The target is a fatty acid-binding protein-like protein from Psoroptidia; the sequence shown may be a single domain of it.

Target sequence: MAQVIPNDERFFGKFKLISSDNFDAFLKEIGVGFMQRKAANLASPDLELIKEEDGWTTIKVKTPIKNVVNRFKLGEFFQETRVDGKVCKSKVTFEPPNKFIQMQWDDNLEIKYVREFVDNKINVTSTCNGVECLRVYERADK

Starting binder, the first current lead: HLTFDERAEANIRRAFRLGRELKRAREEGRPEEAARTARQIERTKDRIEADLRANGVDPDDVRGVMLYLSGDANPI

Predicted complex (target, then binder):
Amino acid sequence: MAQVIPNDERFFGKFKLISSDNFDAFLKEIGVGFMQRKAANLASPDLELIKEEDGWTTIKVKTPIKNVVNRFKLGEFFQETRVDGKVCKSKVTFEPPNKFIQMQWDDNLEIKYVREFVDNKINVTSTCNGVECLRVYERADK
Amino acid sequence: HLTFDERAEANIRRAFRLGRELKRAREEGRPEEAARTARQIERTKDRIEADLRANGVDPDDVRGVMLYLSGDANPI
């Protein structure tokens, strides 16, 4: 039985990046070069999460240049392009009452993203090989 | 006189500013402005790439920057 994201407005909408901690070290751990890390730190992406039909969710990462769009169902694998251009396999699961856990793999790395919805914020904890980054997004549409 | 680091950052910030302008022009139905802005973005990206290569930046890092500036990779 496939998981379904709860029909709860707090999990959807538009969110703006408001803080970033240890992002450079995290990107370095996954193999992102110095100049690309500099560009990434300047971008300050925003997020949009959209509930679609039949259990699909759209996540848009809004960059200054263009939006990166992915669609997924909880519990099902999907492909996405990682920050360094590598095509990876991902899966998102829901941990009630408020956490979405994304696992992301390639041949060499396993990356975990925990998105925790608290009040009007998303606390995103990213981990690779024990290196942990916290990025916080704040709701910008209500 | 800017150092390489300062110049690279300034050019990246310019590319991002132009990207926001391009999005706005498209949203507001201004196709001639959008076309001009898109050309400015491409010229700025070409300058960034040339400057990175001329200063000995690792080719994989250059490629990563250019992918990121094209919006072809998830910025996390």

Every structure and every effect on binding described here was computed by a model, and none has been tested at the bench.

### Candidate 1: p.Lys23Tyr

This mutation changed a residue on the binder's first helix. It was predicted to be neutral for binding. Lys23 had used its side chain to hydrogen-bond to the backbone of the target's Thr63 and to Asn67, and it rested against Lys66. Tyr23 hydrogen-bonded to the backbone of Thr63, Ile65, Lys66 and Asn67, and packed on Pro64 and Lys66. Both side chains are polar enough to hydrogen-bond with this loop, which may be why the swap cost nothing. With no gain, the starting design remained the current lead.

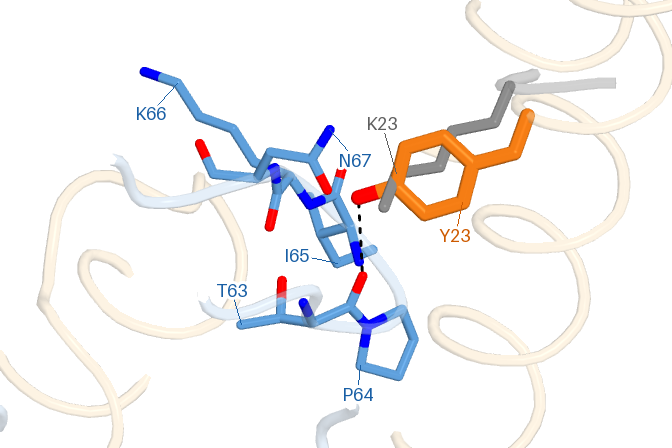
The binder's p.Lys23Tyr, with the old side chain in gray, the new one in orange and the target's Thr63, Pro64, Ile65, Lys66 and Asn67 in blue. Here and below, any dashes link polar atoms that lie close in one sampled model; a bond that most other predictions lack is treated as absent in the text.

### Candidate 2: p.Phe4Arg, p.Glu9Arg and p.Arg13Ile

All three mutations fell on helix 1. Predicted consequence of the set: greatly weakened binding. Phe4 had packed on the target's Met35 and Glu9 on Leu42; neither arginine kept a steady contact. Ile13 still packed on Leu42, as Arg13 had. Elsewhere, Arg20 lost its backbone pairing with Pro64 and Lys23 its bond to Asn67. Replacing an aromatic residue with a charged one beside Met35 probably hurt, but the three effects can't be separated. The lead was unchanged.

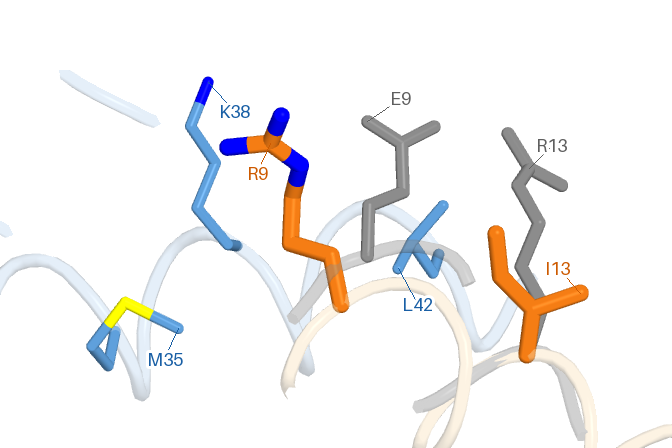
The binder's p.Glu9Arg and p.Arg13Ile beside the target's Met35, Lys38 and Leu42.

### Candidate 3: p.Arg63Met

Position 63 is on helix 3. I'd call p.Arg63Met a clear loser for binding the target, as far as the prediction goes. Arg63 had made only a faint contact with the target's Asp84, and Met63 made none that lasted. Binder residue Phe4 also lost Met35, and Asn74 lost its hydrogen bonds to Glu80 and Thr81. Methionine can't offer a positive charge to Asp84, which may be part of the cost, though so faint a contact hardly accounts for such a large drop. The starting design stayed in the lead.

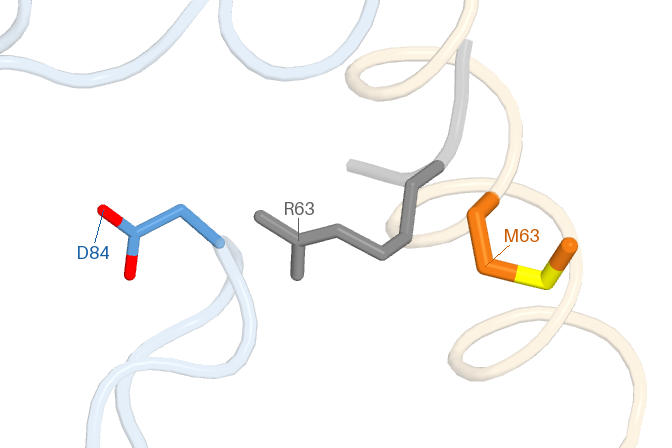
The binder's p.Arg63Met near the target's Asp84.

### Candidate 4: p.Arg20Tyr, p.Lys23Leu and p.Leu69Gly

The first two mutations were on helix 1, the third on helix 3. The model said that together they severely weakened the interface with the target. It also couldn't place this candidate reliably, so there are no new contacts to read. In the lead, Arg20 packed on Pro64 and paired with it through the backbone, Lys23 hydrogen-bonded with the Thr63 to Asn67 stretch, and Leu69 lightly touched Ile65. Leucine's side chain can't hydrogen-bond as Lys23 did, a likely contributor, but no single mutation can be blamed. None was kept.

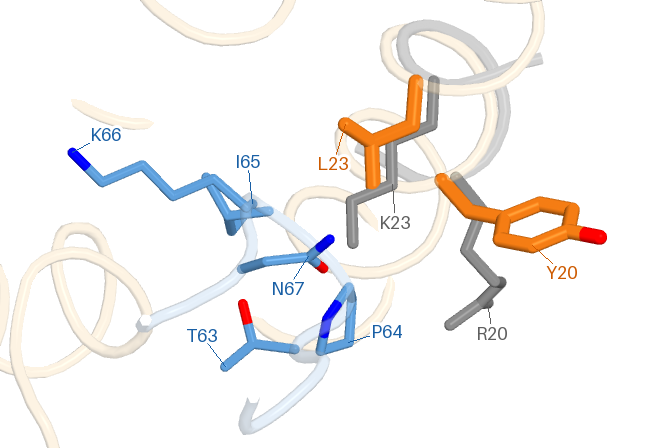
The binder's p.Arg20Tyr and p.Lys23Leu, laid onto the earlier design's pose, with the target's Thr63, Pro64, Ile65, Lys66 and Asn67.

### Candidate 5: p.Gly64Ala

This mutation added a single methyl group on helix 3. Computationally, the binder carrying p.Gly64Ala bound far less favorably than the current lead. Gly64 had hydrogen-bonded through its backbone to the target's Gln36; Ala64 packed against Gln36 instead. Glu9 gained a salt bridge with Lys38, but Arg20 lost its pairing with Pro64 and Lys23 its bond to Asn67. The extra bulk may have been too much for a tight spot. Gly64 was retained.

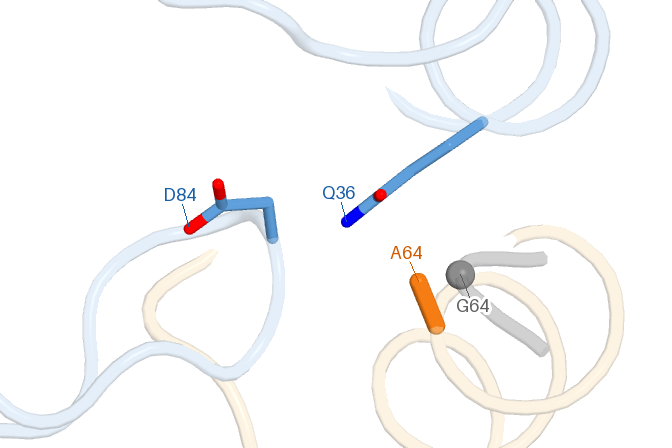
The binder's p.Gly64Ala with the target's Gln36 and Asp84.

### Candidate 6: p.Leu69Asp

Here an acid replaced a greasy residue on helix 3. The mutation was predicted to be strongly unfavorable for binding. Leu69 had only brushed the target's Ile65, and with Asp69 the model no longer found a trustworthy placement for the binder. Losing a hydrophobic side chain near Ile65 is a plausible cause, and it would also fit the glycine tried here in candidate 4. The lead kept Leu69.

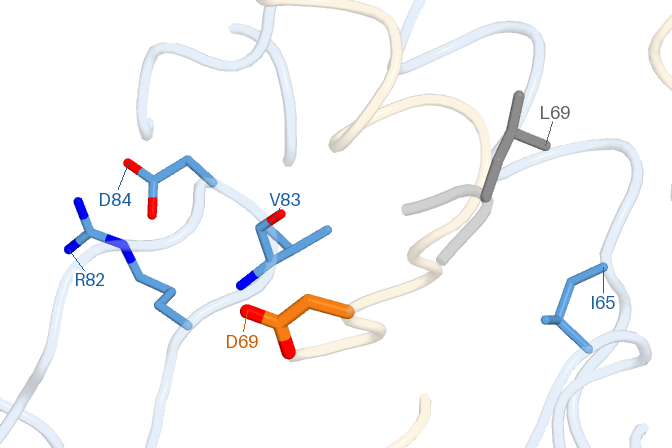
The binder's p.Leu69Asp, laid onto the earlier design's pose, with the target's Ile65, Arg82, Val83 and Asp84.

### Candidate 7: p.Phe16Ala

This mutation cut a large aromatic side chain on helix 1 down to a methyl group. Predicted consequence of p.Phe16Ala: much weaker binding. Phe16 had packed on four target residues, Leu42, Ala43, Pro64 and Ile65. Ala16 grazed only Pro64 and Ile65, while Arg20 and Lys23 lost their hydrogen bonds with the neighboring loop. Alanine is probably too small to fill this greasy patch. Phe16 stayed.

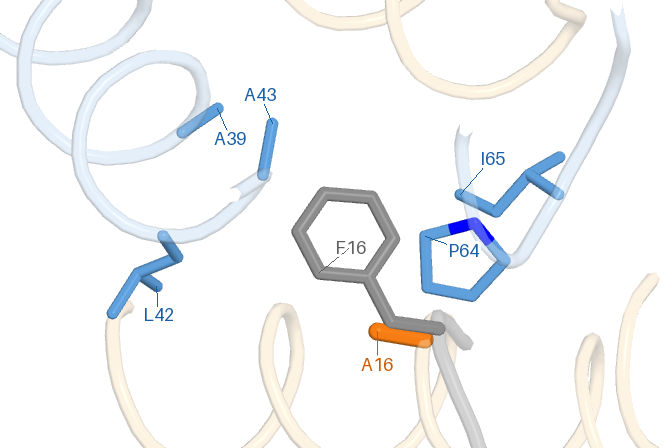
The binder's p.Phe16Ala among the target's Ala39, Leu42, Ala43, Pro64 and Ile65.

### Candidate 8: p.Tyr68Gly, p.Ser70Phe and p.Ile76Arg

Two mutations were on helix 3 and the third was at the binder's last residue. I'd call the set a loser for binding the target, on the model's evidence. Tyr68 had packed on Ala39, Ala40, Ala43 and Val83; Gly68 kept only a backbone hydrogen bond to Lys66. Phe70 gained packing on Ile65. Arg76 lost Ile76's packing on Phe23 and Val83 and its backbone bond to Arg135. The whole binder also shifted on the target. Lost hydrophobic contact probably mattered, but the shares are unknown. The lead was unchanged.

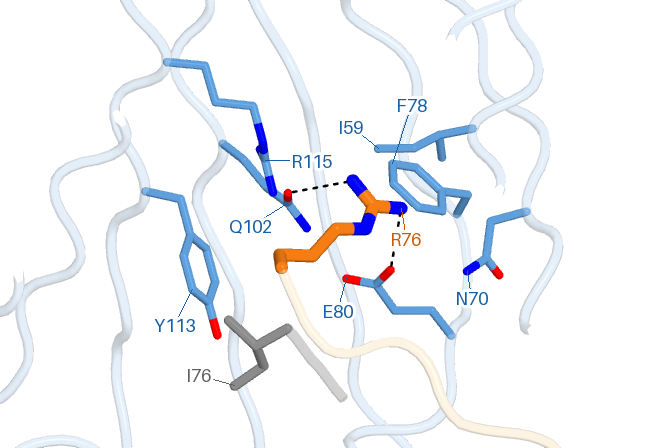
The binder's p.Ile76Arg, with the target's Ile59, Asn70, Phe78, Glu80, Gln102, Tyr113 and Arg115.

### Candidate 9: p.Arg63Tyr

This was a second replacement for Arg63, this time aromatic. The model said p.Arg63Tyr greatly weakened the interface with the target. As with methionine, the light touch on Asp84 disappeared. Phe4 moved its packing from Met35 to Phe34, Val57 lost Met35, and Phe16 lost Ile65. Neither replacement carries arginine's positive charge, so its loss near Asp84 could be a shared cause, though not a proven one. Arg63 remained in the lead.

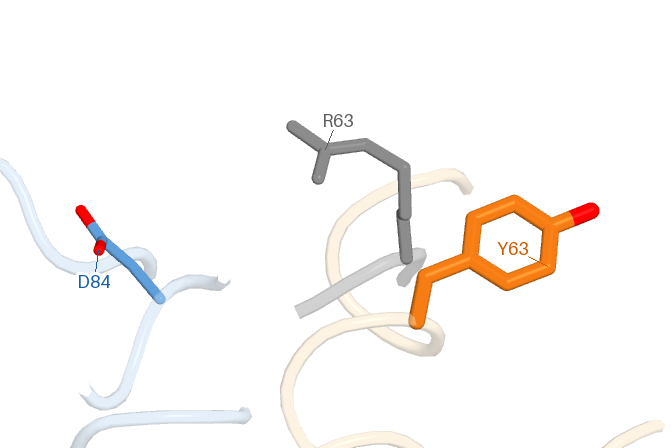
The binder's p.Arg63Tyr near the target's Asp84.

### Candidate 10: p.Ala15Pro

This mutation put a proline within helix 1. Computationally, the binder carrying p.Ala15Pro bound less favorably than the current lead. The residue's own contact hardly changed: both versions just touched the target's Ile65. Around it, Arg20 lost its pairing with Pro64 and Lys23 its bond to the Thr63 backbone, while Glu9 gained a salt bridge with Lys38. Proline tends to disrupt helices, which may explain the harm. Ala15 was kept.

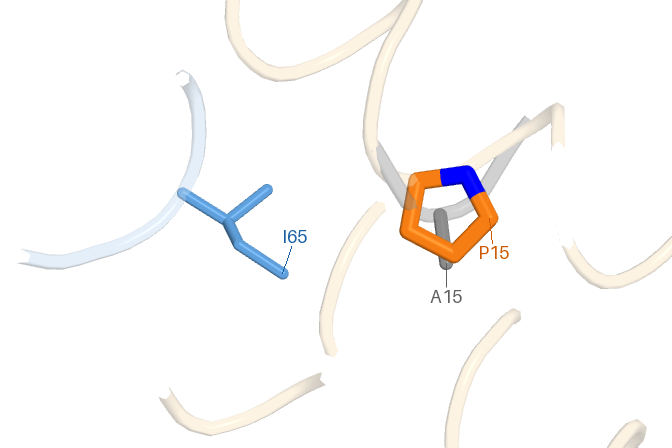
The binder's p.Ala15Pro beside the target's Ile65.

### Candidate 11: p.Ala73Val

This mutation enlarged a small residue in the loop at the binder's end. It was predicted to be favorable for binding. Ala73 had packed on the target's Val83; Val73 packed on both Val83 and Thr81. A larger hydrophobic side chain probably covers more of this surface. p.Ala73Val was carried forward, making this candidate the current lead.

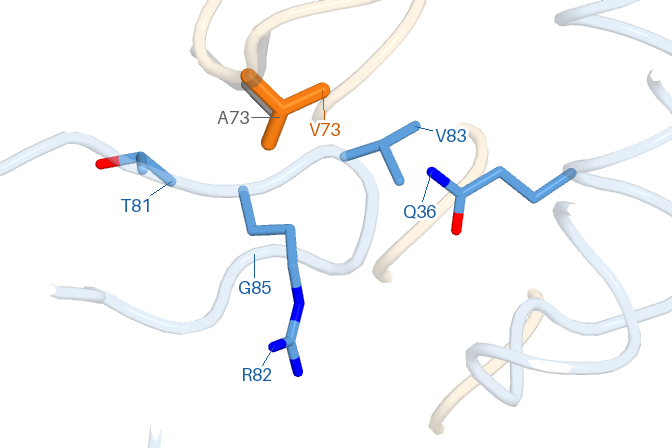
The binder's p.Ala73Val with the target's Gln36, Thr81, Arg82, Val83 and Gly85.

### Candidate 12: p.Glu9Asp

This mutation on helix 1 kept the negative charge but shortened the side chain. Predicted consequence of p.Glu9Asp: preserved binding. In the new lead, Glu9 only lightly touched the target's Lys38 and Leu42, and Asp9 did the same. The unchanged charge near Lys38 fits that result. The lead kept Glu9.

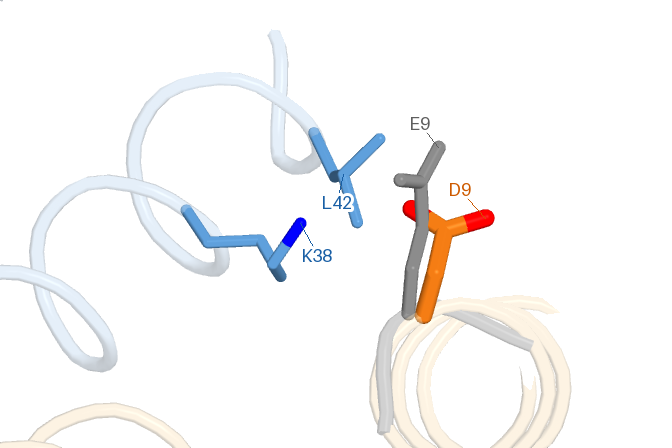
The binder's p.Glu9Asp with the target's Lys38 and Leu42.

### Candidate 13: p.Leu67Met, p.Ser70Lys and p.Val73Thr

The first two mutations were on helix 3, and the third revisited the end loop. I'd call this trio a loser for binding the target, by the model's estimate. Met67 packed on Gly85, which Leu67 had only grazed. Lys70 lost Ser70's slight contact with Ile65 and Lys66. Thr73 held Val83 but let go of Thr81, and Lys23 lost its hydrogen bonds to Thr63 and Asn67. Threonine is more polar than valine, a possible factor, but the mutations weren't tested apart. None was adopted.

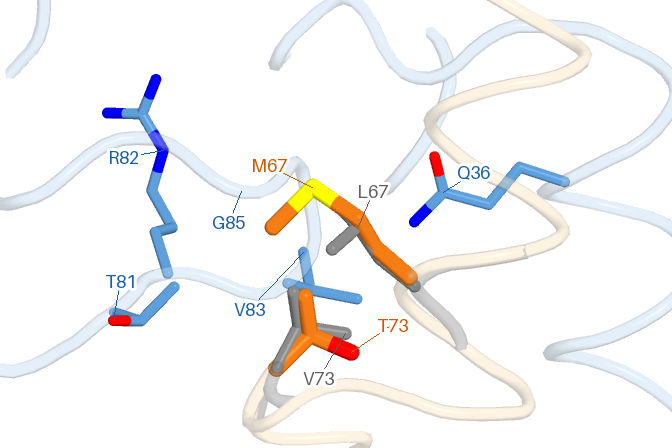
The binder's p.Leu67Met and p.Val73Thr with the target's Gln36, Thr81, Arg82, Val83 and Gly85.

### Candidate 14: p.Glu27Arg, p.Glu32Ala and p.Gln40Ala

These mutations fell on helix 1 (the first) and helix 2 (the other two). The model said that together they strengthened the interface with the target. None of the three positions made steady contact with the target before or after, and Asp72 even lost its salt bridge with Lys66. The contacts therefore don't explain the gain, and it can't be assigned to any one mutation. All three joined p.Ala73Val in the current lead.

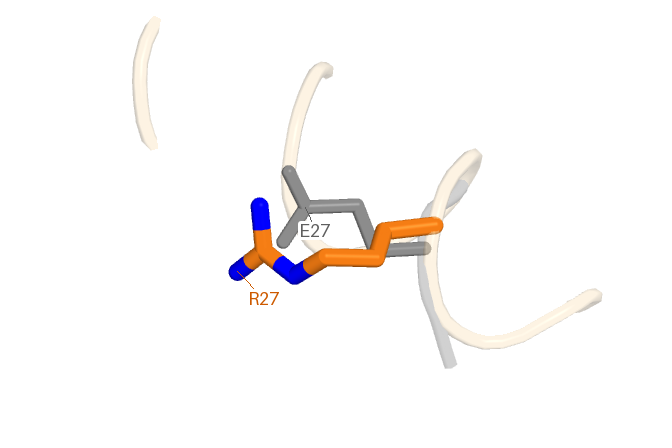
The binder's p.Glu27Arg, with no target residue close enough to be drawn.

### Candidate 15: p.Asp72Lys

This mutation reversed a charge in the end loop. Computationally, the binder carrying p.Asp72Lys bound favorably compared with the current lead. Asp72, already without its salt bridge to Lys66, had barely touched Thr81, and Lys72 did no more. Ile41 gained packing on Ile65, while Asn74 lost its backbone pairing with Val83. Removing a negative charge did no predicted harm here, but the contacts don't show clearly why it helped. p.Asp72Lys was carried forward into a new lead.

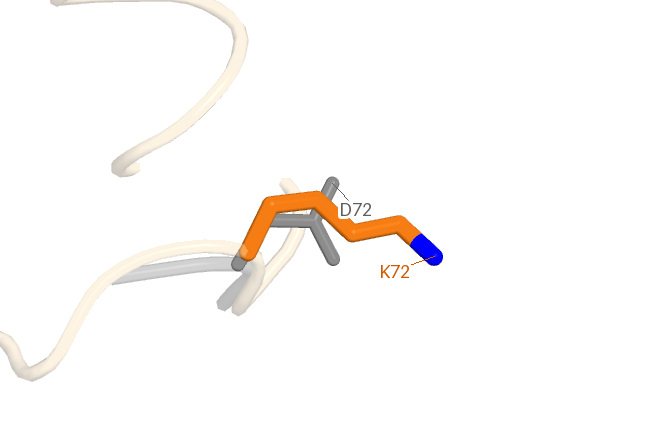
The binder's p.Asp72Lys, with no target residue close enough to be drawn.

### Candidate 16: p.Asn74His

This mutation placed a bulkier ring in the end loop. It was predicted to be strongly unfavorable for binding. Asn74 had hydrogen-bonded to the target's Glu80 and paired backbone to backbone with Thr81. His74 lost both and packed on Val68 instead. Ile41 also lost Ile65, and Val73 lost Thr81. The ring's size may have pushed the loop out of its pairing. Asn74 stayed in the lead.

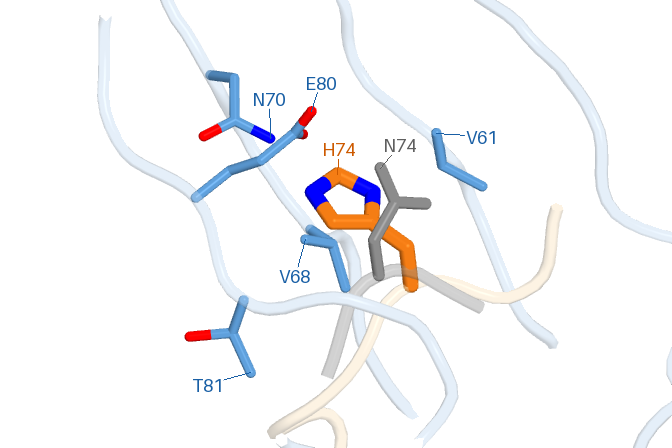
The binder's p.Asn74His with the target's Val61, Val68, Asn70, Glu80 and Thr81.

### Candidate 17: p.Asn74Asp

The same position now received an acid close to asparagine in size. Predicted consequence of p.Asn74Asp: preserved binding. Asp74 gave up the hydrogen bond to Glu80 and set a like charge near it, yet it kept the backbone pairing with Thr81. That pairing, lost with histidine, may matter more than the bond to Glu80. The lead didn't change.

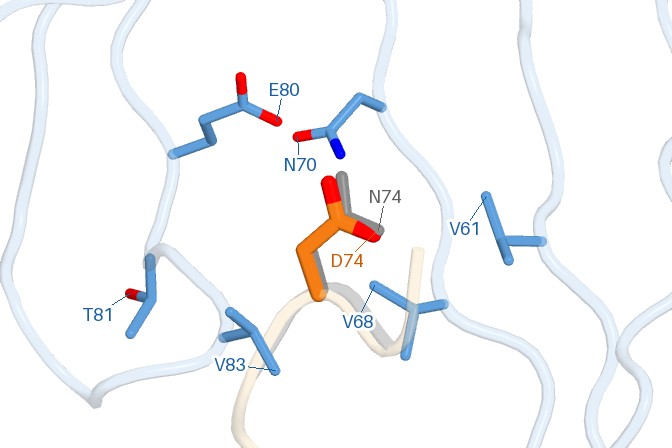
The binder's p.Asn74Asp with the target's Val61, Val68, Asn70, Glu80, Thr81 and Val83.

### Candidate 18: p.Pro75Val

This mutation exchanged one hydrophobic residue for another, next to the binder's last position. I'd call p.Pro75Val a loser for binding the target, again as a prediction. Pro75 had packed on Val61, Thr63 and Val68; Val75 kept the first two, lost Val68 and gained Pro45. So modest a change in contacts doesn't settle the reason, though valine lacks proline's rigidity. Pro75 was retained.

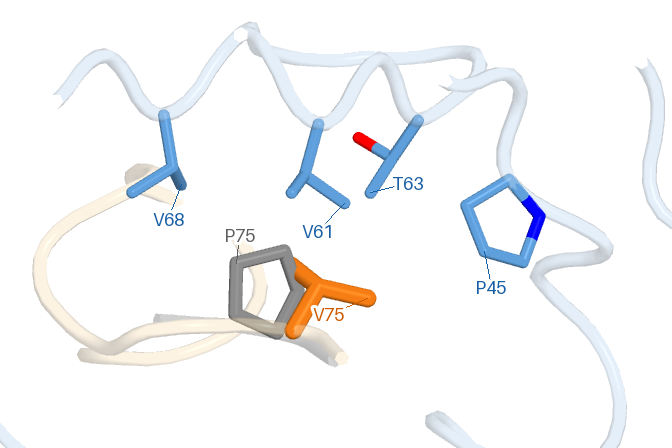
The binder's p.Pro75Val with the target's Pro45, Val61, Thr63 and Val68.

### The final design

The best design overall was the lead from candidate 15, carrying p.Glu27Arg, p.Glu32Ala, p.Gln40Ala, p.Asp72Lys and p.Ala73Val. It was predicted to bind far better than the starting design.

Final binder sequence: HLTFDERAEANIRRAFRLGRELKRARREGRPAEAARTARAIERTKDRIEADLRANGVDPDDVRGVMLYLSGKVNPI

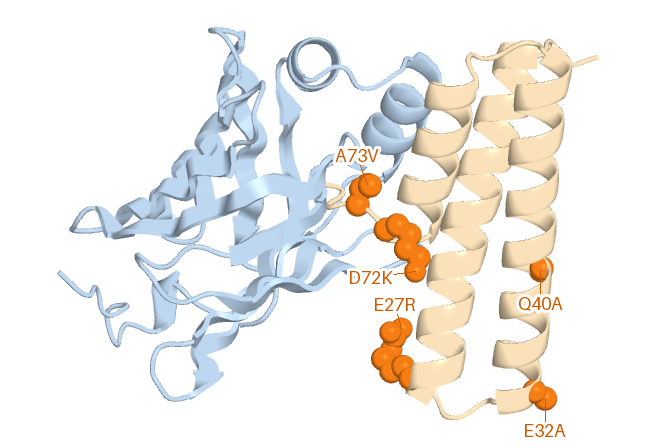
The whole final complex, with the target in pale blue, the binder in pale orange and the side chains that differ from the start as orange spheres.

### What this target wants from a binder

The predictions favor a large aromatic residue at binder position 16, against the target's Leu42, Ala43, Pro64 and Ile65. Position 23 appears to need a side chain that can hydrogen-bond with the Thr63 to Asn67 stretch: lysine and tyrosine scored alike, while leucine was tried only in a failing group. At position 9 either acid served near Lys38.

On helix 3, the model favors glycine at 64, arginine at 63 and leucine at 69, even though the last two barely touch the target. Tyr68 covers the target's alanines, but its value was tested only alongside other mutations.

In the end loop, valine at 73 suits Thr81 and Val83, position 74 should keep its backbone pairing with Thr81, and proline at 75 was preferred to valine. Lysine was favored over aspartate at 72, for reasons the contacts leave open. Ile76 fills a greasy site by Phe23, Val83 and Tyr113, though it too was changed only in a group.

Asp5 and Asp61, facing Lys38 and the Phe34 to Gln36 backbone, were never varied, so their importance is only inferred from their contacts. What the predictions advise against is shrinking Phe16, putting proline at position 15, adding bulk at Gly64 and placing an acid at position 69.